# Side-chain substitutions in a nanobody designed against FliT

The helical site on the flagellar protein FliT from Enterobacterales poses a mixed chemical problem: a binder must cover exposed hydrophobic side chains while accommodating the charged and hydroxyl groups between them. All structures and binding outcomes here were computed by a predictive model, and none was measured.

FliT sequence: MDNDVMALIDELLISNAKLRQQANAGEWDVFLDESVAYTMGMRTLCDIDLSQLAQHNKTSVSARLATLLENDALLTRAIQGRLSTISTELSAMRKTSSVAKSYTAV

Starting nanobody: QVQLQESGGGLVQPGGSLRLSCAASGFTFSSHIMYWVRQAPEKGLEWVSTIFAKSGSAYYKDSVKGRFTVSRDNAKNTLYLQMNSLKPEDAAQYYCARWGKSDDSGTAVFYRGQGTQVTVSS

This is the structural model for those sequences.
């Protein structure tokens, strides 16, 4: 449990750094693929009951989480959007561009 | 090289069951968190399930909880998804995925196979 949680957070930290690099470099095709993975890792993390962590691991997990949250905010700024909707927003952009706004839709 | 190959898809009636398999090679399967994702026509990839490497703890998208069960056999390098009580909205191409640090570069890499099709129709 505790080692799996730390591994997941470490993977999320690595992925966050890669997403920020890809956004800065304008590599949007690979960014879209990686954003799906980041989102599913973040969704997994949200479902974990952290109250069951051993006491001696709670500080280490908390430090990793604090770093992840700070880096998540940096990623949000890099893409000028909301991180919680990366996968959905990217899919919606492909769909909504063909539908157009109601005034110019049609 | 990392290789993932899904199998076990097919046509099933609503309420039916399927068991998907994913054969993994080219990496230490027992050390990696594994995922199931799916893609319906004209939709993006959707997370379905996660299974931890050591504990085997499993996590599910809300809409599949209680119907789907992810499992792994680390000795056989195989990931499974048991899907029960299938609904038309479960119809999709299903992929097993490994995500995480690349052995070569140390950067995160997302791997998935070609997928296996699940069709649910009356």
């Amino acid at each position: 449990m505790d080692n799996d949680v730390m591994a997941l957070i470490d993977e999320l930290l690595i992925s966050n750094a890669k997403l920020r690099q890809q956004a800065n470099a304008g590599e949007w095709d690979v960014f879209l693929d990686e954003s799906v993975a980041y989102t599913m890792g973040m969704r997994t993390l949200c479902d974990i009951d952290l109250s069951q962590l051993a006491q001696h691991n709670k500080t280490s997990v908390s430090a990793r989480l604090a770093t992840l949250l700070e880096n998540d905010a940096l990623l949000t700024r890099a893409i000028q959007g909301r991180l919680s909707t990366i996968s959905t927003e990217l899919s919606a952009m492909r769909k909504t561009s063909s539908v157009a706004k109601s005034y110019t839709a049609v | 090289q990392v290789q993932l190959q899904e199998s076990g898809g097919g046509l099933v009636q609503p309420g039916g069951s399927l068991r998907l398999s994913c054969a993994a090679s080219g990496f230490t399967f027992s050390s990696h968190i594994m995922y199931w994702v799916r893609q319906a026509p004209e939709k993006g990839l959707e997370w379905v399930s996660t299974i931890f490497a050591k504990s085997g703890s499993a996590y599910y998208k809300d809409s599949v909880k209680g119907r789907f069960t992810v499992s792994r056999d680390n000795a056989k390098n195989t990931l499974y998804l048991q899907m029960n009580s299938l609904k038309p909205e479960d119809a999709a191409q299903y992929y097993c995925a490994r995500w995480g640090k690349s052995d070569d570069s140390g950067t995160a890499v997302f791997y998935r196979g070609q997928g296996t099709q699940v069709t649910v129709s009356s």

Numbering is sequential along each chain and follows no antibody scheme. The starting nanobody, with its binding loops CDR1, CDR2 and CDR3, was the first working design. Each step was compared with the working design, which changed only where stated.

## 1. Positions 99 and 101

Changing tryptophan 99 to alanine and lysine 101 to tryptophan in CDR3 was predicted to impair binding. Trp99 had covered target Glu11, Leu12, Ser15 and Ala37, while Lys101 lay against target Ile14. The variant could not be placed reliably, leaving it unclear whether the new ring replaced any of that packing.

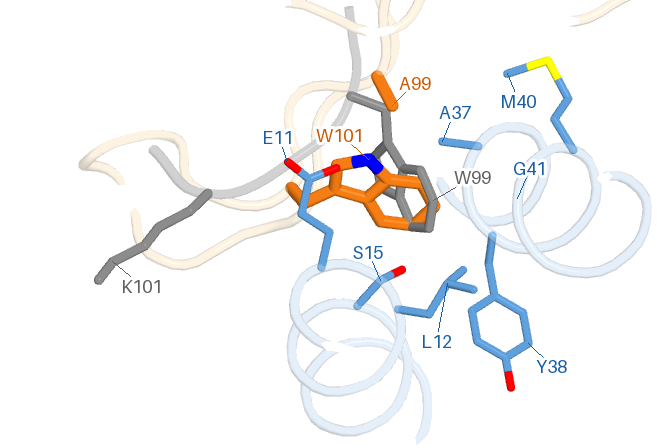
Tryptophan 99 to alanine and lysine 101 to tryptophan near target Glu11, Ser15 and Ala37, with old side chains gray, new ones orange and target residues blue. In every panel, a dashed line is a polar contact in that particular model; only those that persist from model to model count as bonds in the text.

## 2. Positions 101 and 107

Lysine 101 to tryptophan, paired with threonine 107 to serine in CDR3, was predicted to diminish binding sharply. Thr107 had only grazed target Ile14 and Lys18. No dependable structure emerged to explain the loss.

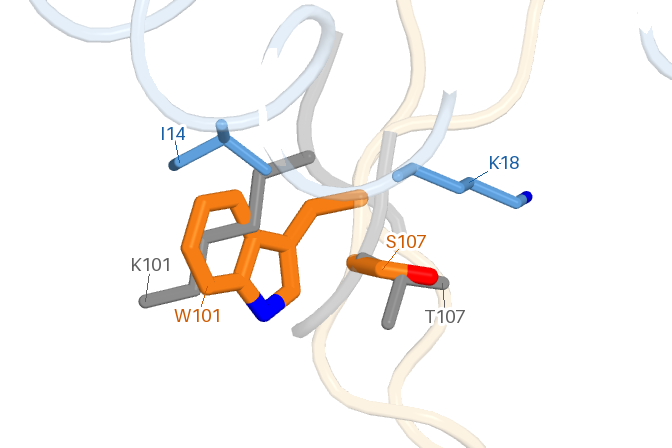
Lysine 101 to tryptophan and threonine 107 to serine beside target Ile14 and Lys18.

## 3. Positions 54 and 59

In CDR2, lysine 54 to tyrosine with tyrosine 59 to glutamate was predicted to impair binding severely. The Lys54 backbone had hydrogen-bonded to target Asp4, and Tyr59 had rested on target Thr44, Asp47 and Ile48. Glutamate may have repelled Asp47, although the new arrangement was uncertain.

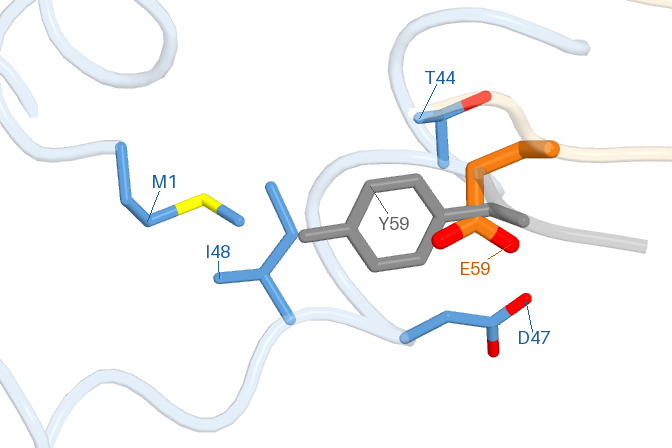
Tyrosine 59 to glutamate near target Thr44, Asp47 and Ile48.

## 4. Positions 52 and 59

Phenylalanine 52 to tyrosine and tyrosine 59 to histidine were together predicted to diminish binding greatly. Phe52 in CDR2 had contacted target Asp4, Leu8 and Ile48. An added hydroxyl might suit that partly hydrophobic patch poorly, but no reliable complex was available to check this.

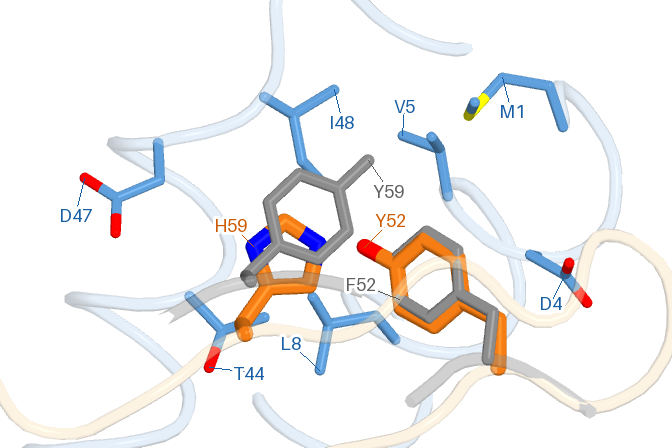
Phenylalanine 52 to tyrosine and tyrosine 59 to histidine near target Leu8, Thr44 and Ile48.

## 5. Positions 99, 107 and 110

Three CDR3 substitutions, tryptophan 99 to isoleucine, threonine 107 to glutamine and phenylalanine 110 to leucine, were predicted to impair binding. Ile99 touched target Ala37 and Met40 but lacked the ring's reach to Glu11, Leu12 and Ser15. Leu110 kept target Met40 and lost Ala37. New packing between Gln107 and target Lys18 apparently did not compensate.

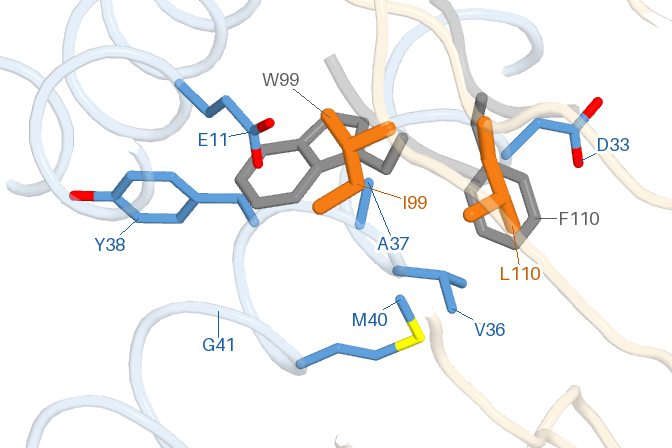
Tryptophan 99 to isoleucine and phenylalanine 110 to leucine near target Ala37 and Met40.

## 6. Positions 35, 108 and 109

Tyrosine 35 to tryptophan in CDR1, with alanine 108 to arginine and valine 109 to tyrosine in CDR3, left predicted binding about the same. Trp35 retained target Met40 and added Leu8. Arg108 lost alanine's packing on target Ile14 and Ser15 and its backbone hydrogen bond to Lys18. Tyr109 covered those same residues, perhaps balancing the loss.

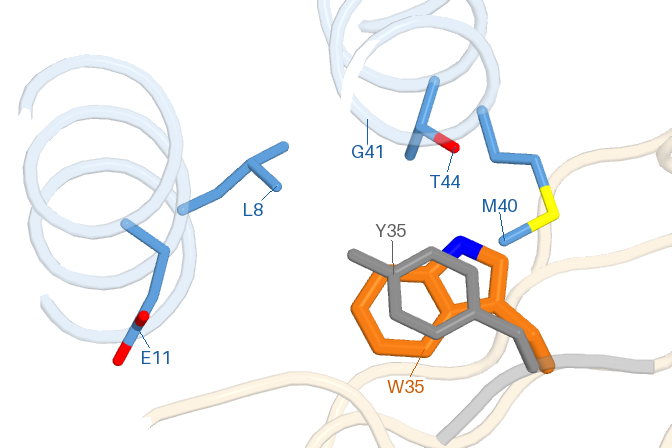
Tyrosine 35 to tryptophan near target Leu8 and Met40.

## 7. Positions 54, 99 and 108

Combining lysine 54 to tyrosine, tryptophan 99 to arginine and alanine 108 to lysine was predicted to diminish binding steeply. Flexible cations replaced CDR3 side chains that had met target Leu12, Ile14 and Ala37. They plausibly matched this nonpolar surface poorly, though the variant's placement was unresolved.

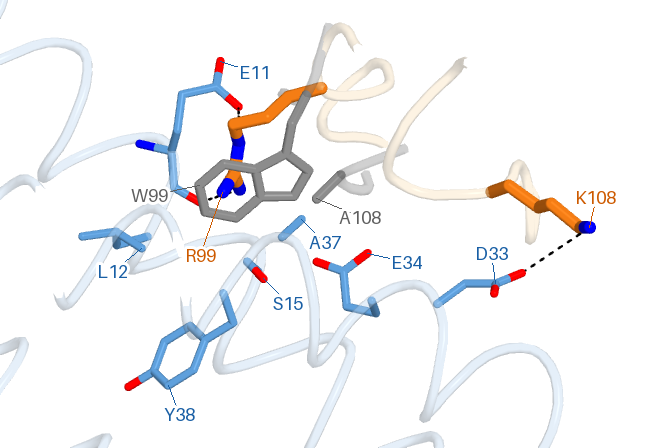
Tryptophan 99 to arginine and alanine 108 to lysine near target Glu11, Leu12 and Ala37.

## 8. Positions 50 and 110

Threonine 50 to valine in CDR2 and phenylalanine 110 to glycine were predicted to impair binding. Valine lacks the hydroxyl with which Thr50 had bonded to target Thr44, and glycine removed the ring covering target Ala37 and Met40. Either could have mattered, and the new contacts were uncertain.

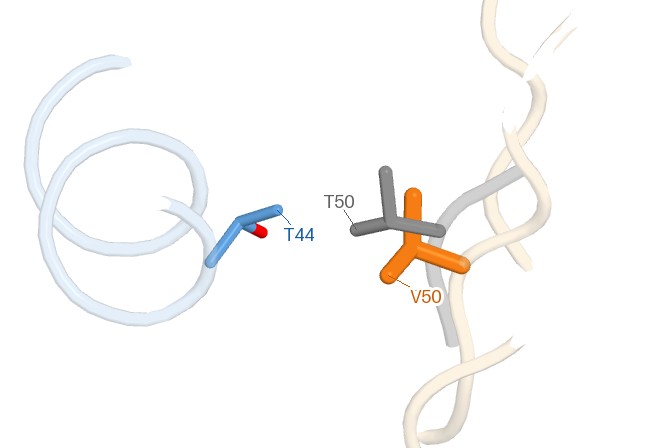
Threonine 50 to valine beside target Thr44.

## 9. Positions 33 and 107

Predicted binding was essentially unchanged by isoleucine 33 to asparagine in CDR1 with threonine 107 to tyrosine. Asn33 gave up packing on target Leu8, and Tyr107 merely brushed target Ile14. In the framework, Lys65 gained a salt bridge to target Asp47, possibly offset by the approach of binder Asp62 to the same carboxylate.

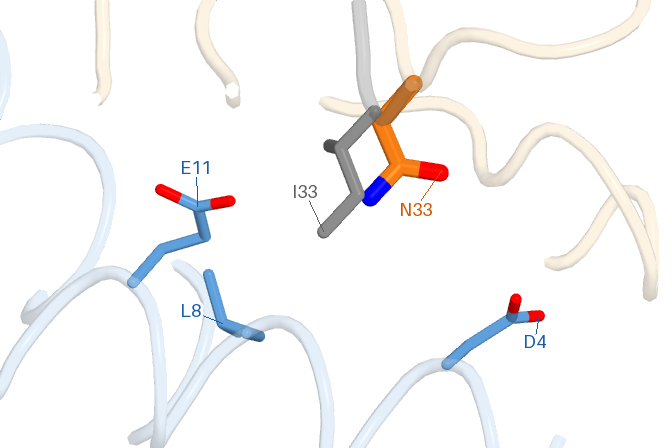
Isoleucine 33 to asparagine near target Asp4, Leu8 and Glu11.

## 10. Positions 52 and 57

Changing phenylalanine 52 to serine and serine 57 to threonine in CDR2 was predicted to impair binding heavily. Ser57 had scarcely reached target Met1, so losing the Phe52 ring against target Leu8 and Ile48 seemed the likelier cause. The variant yielded no trustworthy geometry.

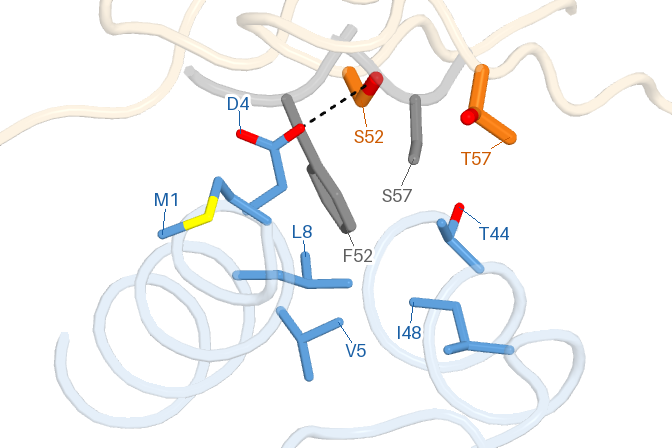
Phenylalanine 52 to serine and serine 57 to threonine near target Met1, Leu8 and Ile48.

## 11. Positions 103 and 108

Aspartate 103 to glutamate with alanine 108 to proline was predicted to improve binding. Neither residue at 103 made steady contact. Pro108 lay against target Glu11 and Ile14, giving up the backbone hydrogen bond to Lys18, while framework Trp47 gained packing on target Thr44 and Lys65 paired with target Asp47. Proline may have stiffened CDR3 usefully, but its effect was not isolated. Both substitutions entered the working design.

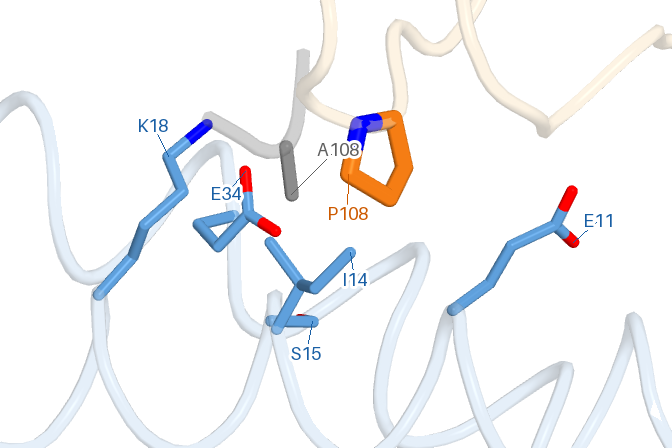
Alanine 108 to proline near target Glu11, Ile14 and Lys18.

## 12. Positions 59 and 101

Tyrosine 59 to arginine and lysine 101 to tryptophan were predicted to diminish binding markedly. Tyr59 had covered target Thr44, Asp47 and Ile48, whereas Lys101 had only skimmed target Glu11 and Ile14. Without a credible complex, the loss went unexplained.

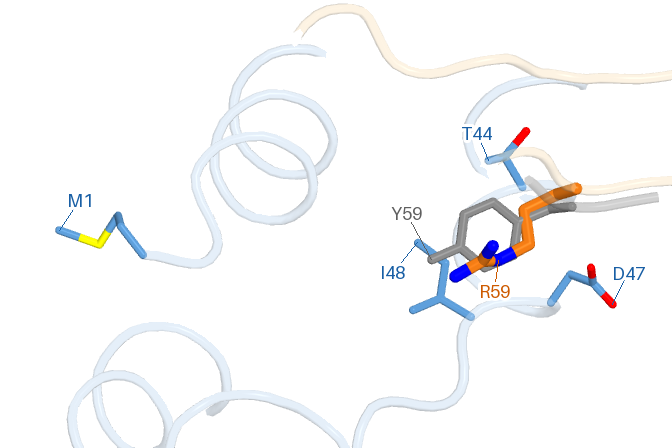
Tyrosine 59 to arginine near target Thr44, Asp47 and Ile48.

## 13. Positions 50 and 100

Together, threonine 50 to serine and glycine 100 to histidine were predicted to impair binding strongly. Ser50 kept a hydroxyl yet lost the hydrogen bond to target Thr44, suggesting that threonine's methyl group had helped orient it. His100 made no stable contact and may have disturbed CDR3.

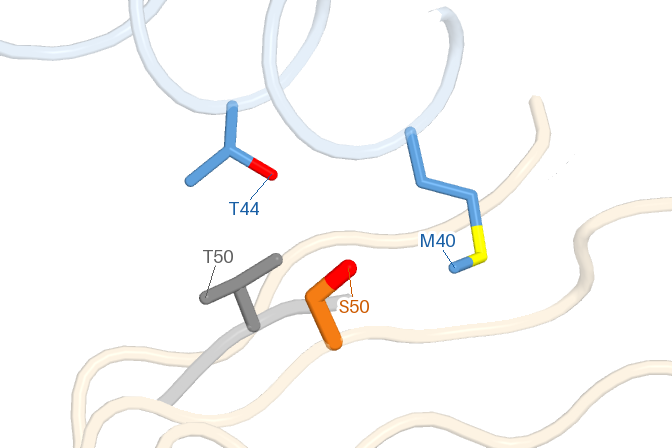
Threonine 50 to serine beside target Met40 and Thr44.

## 14. Positions 55, 100 and 107

Serine 55 to tyrosine, glycine 100 to arginine and threonine 107 to glutamine were predicted to diminish binding greatly. In CDR2, the bulky Tyr55 lost serine's backbone and side-chain hydrogen bonds to target Asp4. Gln107 lost threonine's packing on target Ile14 and Lys18, and Arg100 found no steady partner.

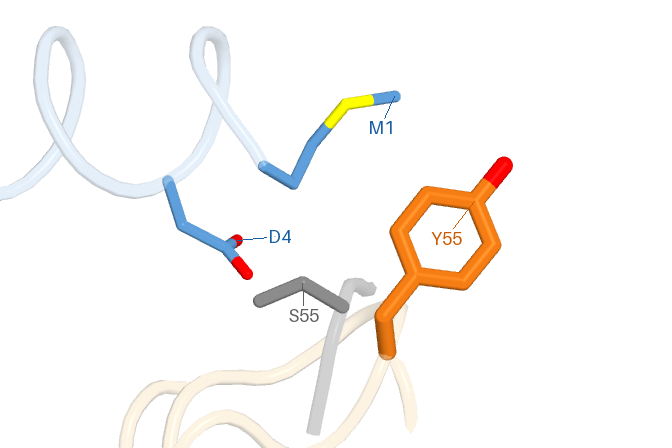
Serine 55 to tyrosine beside target Met1 and Asp4.

## 15. Positions 101 and 105

Within CDR3, lysine 101 to tyrosine plus serine 105 to threonine was predicted to impair binding severely. Tyr101 gained packing on target Ile14, while position 105 remained unengaged. However, binder Trp99, Thr107 and Pro108 lost packing on target Met40, Ile14 and Glu11, respectively, suggesting a costly loop rearrangement.

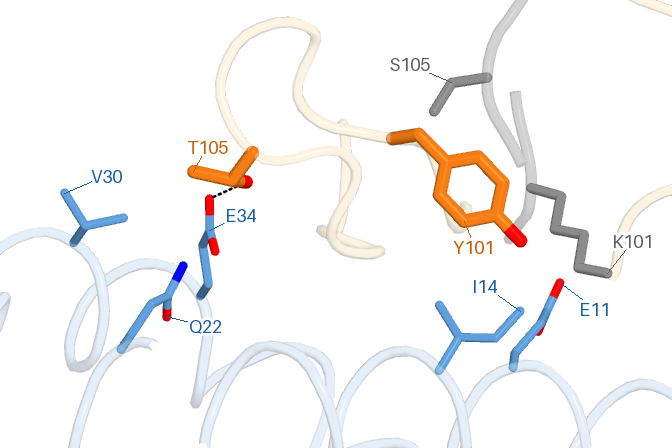
Lysine 101 to tyrosine and serine 105 to threonine near target Glu11 and Ile14, with the old binder overlaid on the new pose.

## 16. Positions 33, 59 and 107

Combining isoleucine 33 to asparagine, tyrosine 59 to arginine and threonine 107 to serine was predicted to boost binding. Asn33 remained peripheral. Arg59 preserved packing on target Thr44, Asp47 and Ile48, where its charge may have complemented the aspartate. Ser107 hydrogen-bonded to target Lys18, as did the Lys101 backbone to target Glu11. All three substitutions were carried forward, their separate contributions unknown.

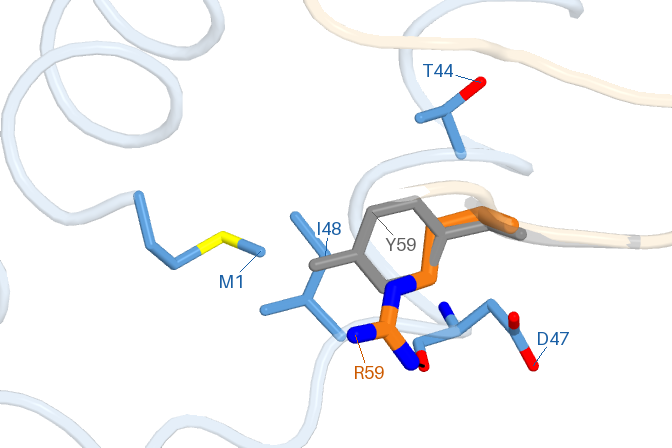
Tyrosine 59 to arginine beside target Thr44, Asp47 and Ile48.

## 17. Positions 35, 57 and 110

Tyrosine 35 to alanine, serine 57 to aspartate and phenylalanine 110 to tyrosine were predicted to diminish binding sharply. Asp57 and Tyr110 kept their predecessors' contacts, but Ala35 hardly reached target Met40. Trp99 shifted from target Glu11, Leu12 and Ser15 toward Leu8 and Gly41, perhaps into space vacated by binder Tyr35.

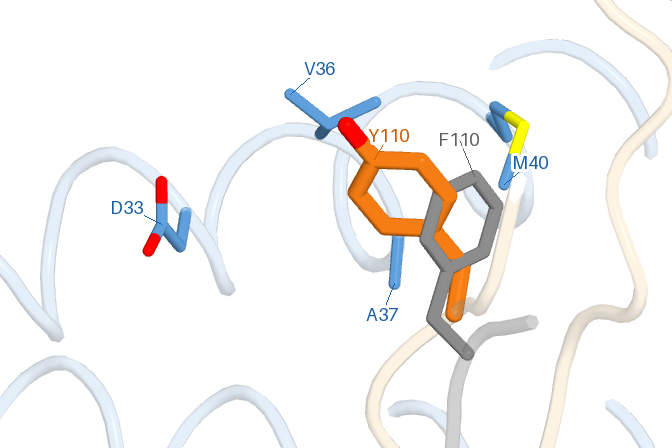
Phenylalanine 110 to tyrosine near target Val36, Ala37 and Met40.

## 18. Positions 99 and 101

Tryptophan 99 to alanine with lysine 101 to tryptophan was predicted to improve binding, and both were kept. Ala99 retained only target Ala37. Trp101 preserved the backbone hydrogen bond to target Glu11 and spread across Glu11, Ile14, Ser15 and Lys18. Arg59 also gained hydrogen bonds to the backbone of target Thr44 and Cys46. The same pair had been unfavorable in step 1, so the intervening substitutions may have positioned CDR3 to accept the relocated ring.

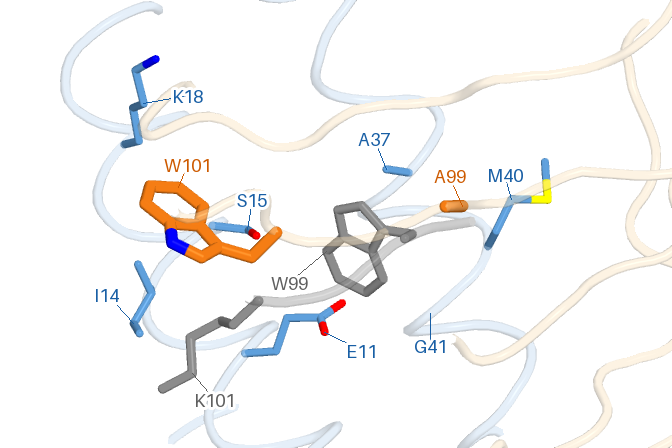
Tryptophan 99 to alanine and lysine 101 to tryptophan near target Glu11, Ile14, Lys18 and Ala37.

## The resulting design and what FliT favors

Step 18 produced the best design, predicted to bind far better than the starting nanobody. It carried Asn33, Arg59, Ala99, Trp101, Glu103, Ser107 and Pro108.

Final nanobody: QVQLQESGGGLVQPGGSLRLSCAASGFTFSSHNMYWVRQAPEKGLEWVSTIFAKSGSARYKDSVKGRFTVSRDNAKNTLYLQMNSLKPEDAAQYYCARAGWSEDSGSPVFYRGQGTQVTVSS

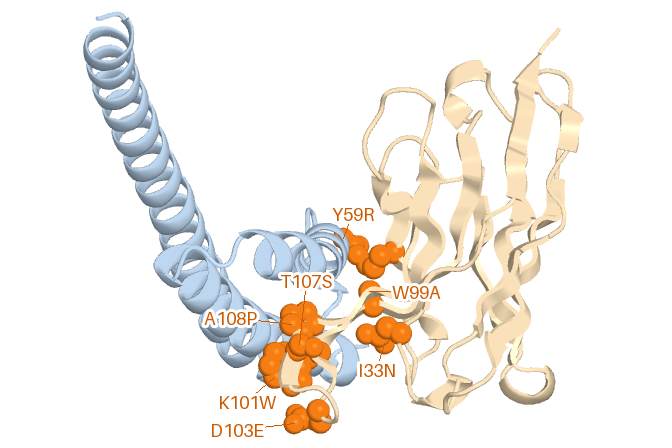
The final complex, with FliT pale blue, the nanobody pale orange and side chains that differ from the start as orange spheres.

The predictions favored hydrophobic cover for target Met40, supplied by binder Tyr35, Val37, Leu45 and Trp47, with Phe110 against target Val36. In CDR2, they favored small hydroxyl-bearing residues, Thr50 for target Thr44 and Ser55 for target Asp4. Phe52 provided a nonpolar ring for target Leu8, and Arg59 a long hydrogen-bond donor for the target backbone.

In CDR3, the preferred arrangement laid one tryptophan along the target helix bearing Glu11 and Ser15. Trp101 was favored only alongside the small Ala99 and the earlier substitutions, including Pro108 and Ser107.

The predictions argued against removing the rings at binder positions 35, 52 or 110, enlarging Ser55 or Gly100, replacing Thr50, or placing glutamate at 59 or arginine at 99. Because every step combined substitutions, these cautions apply most firmly to the combinations tested.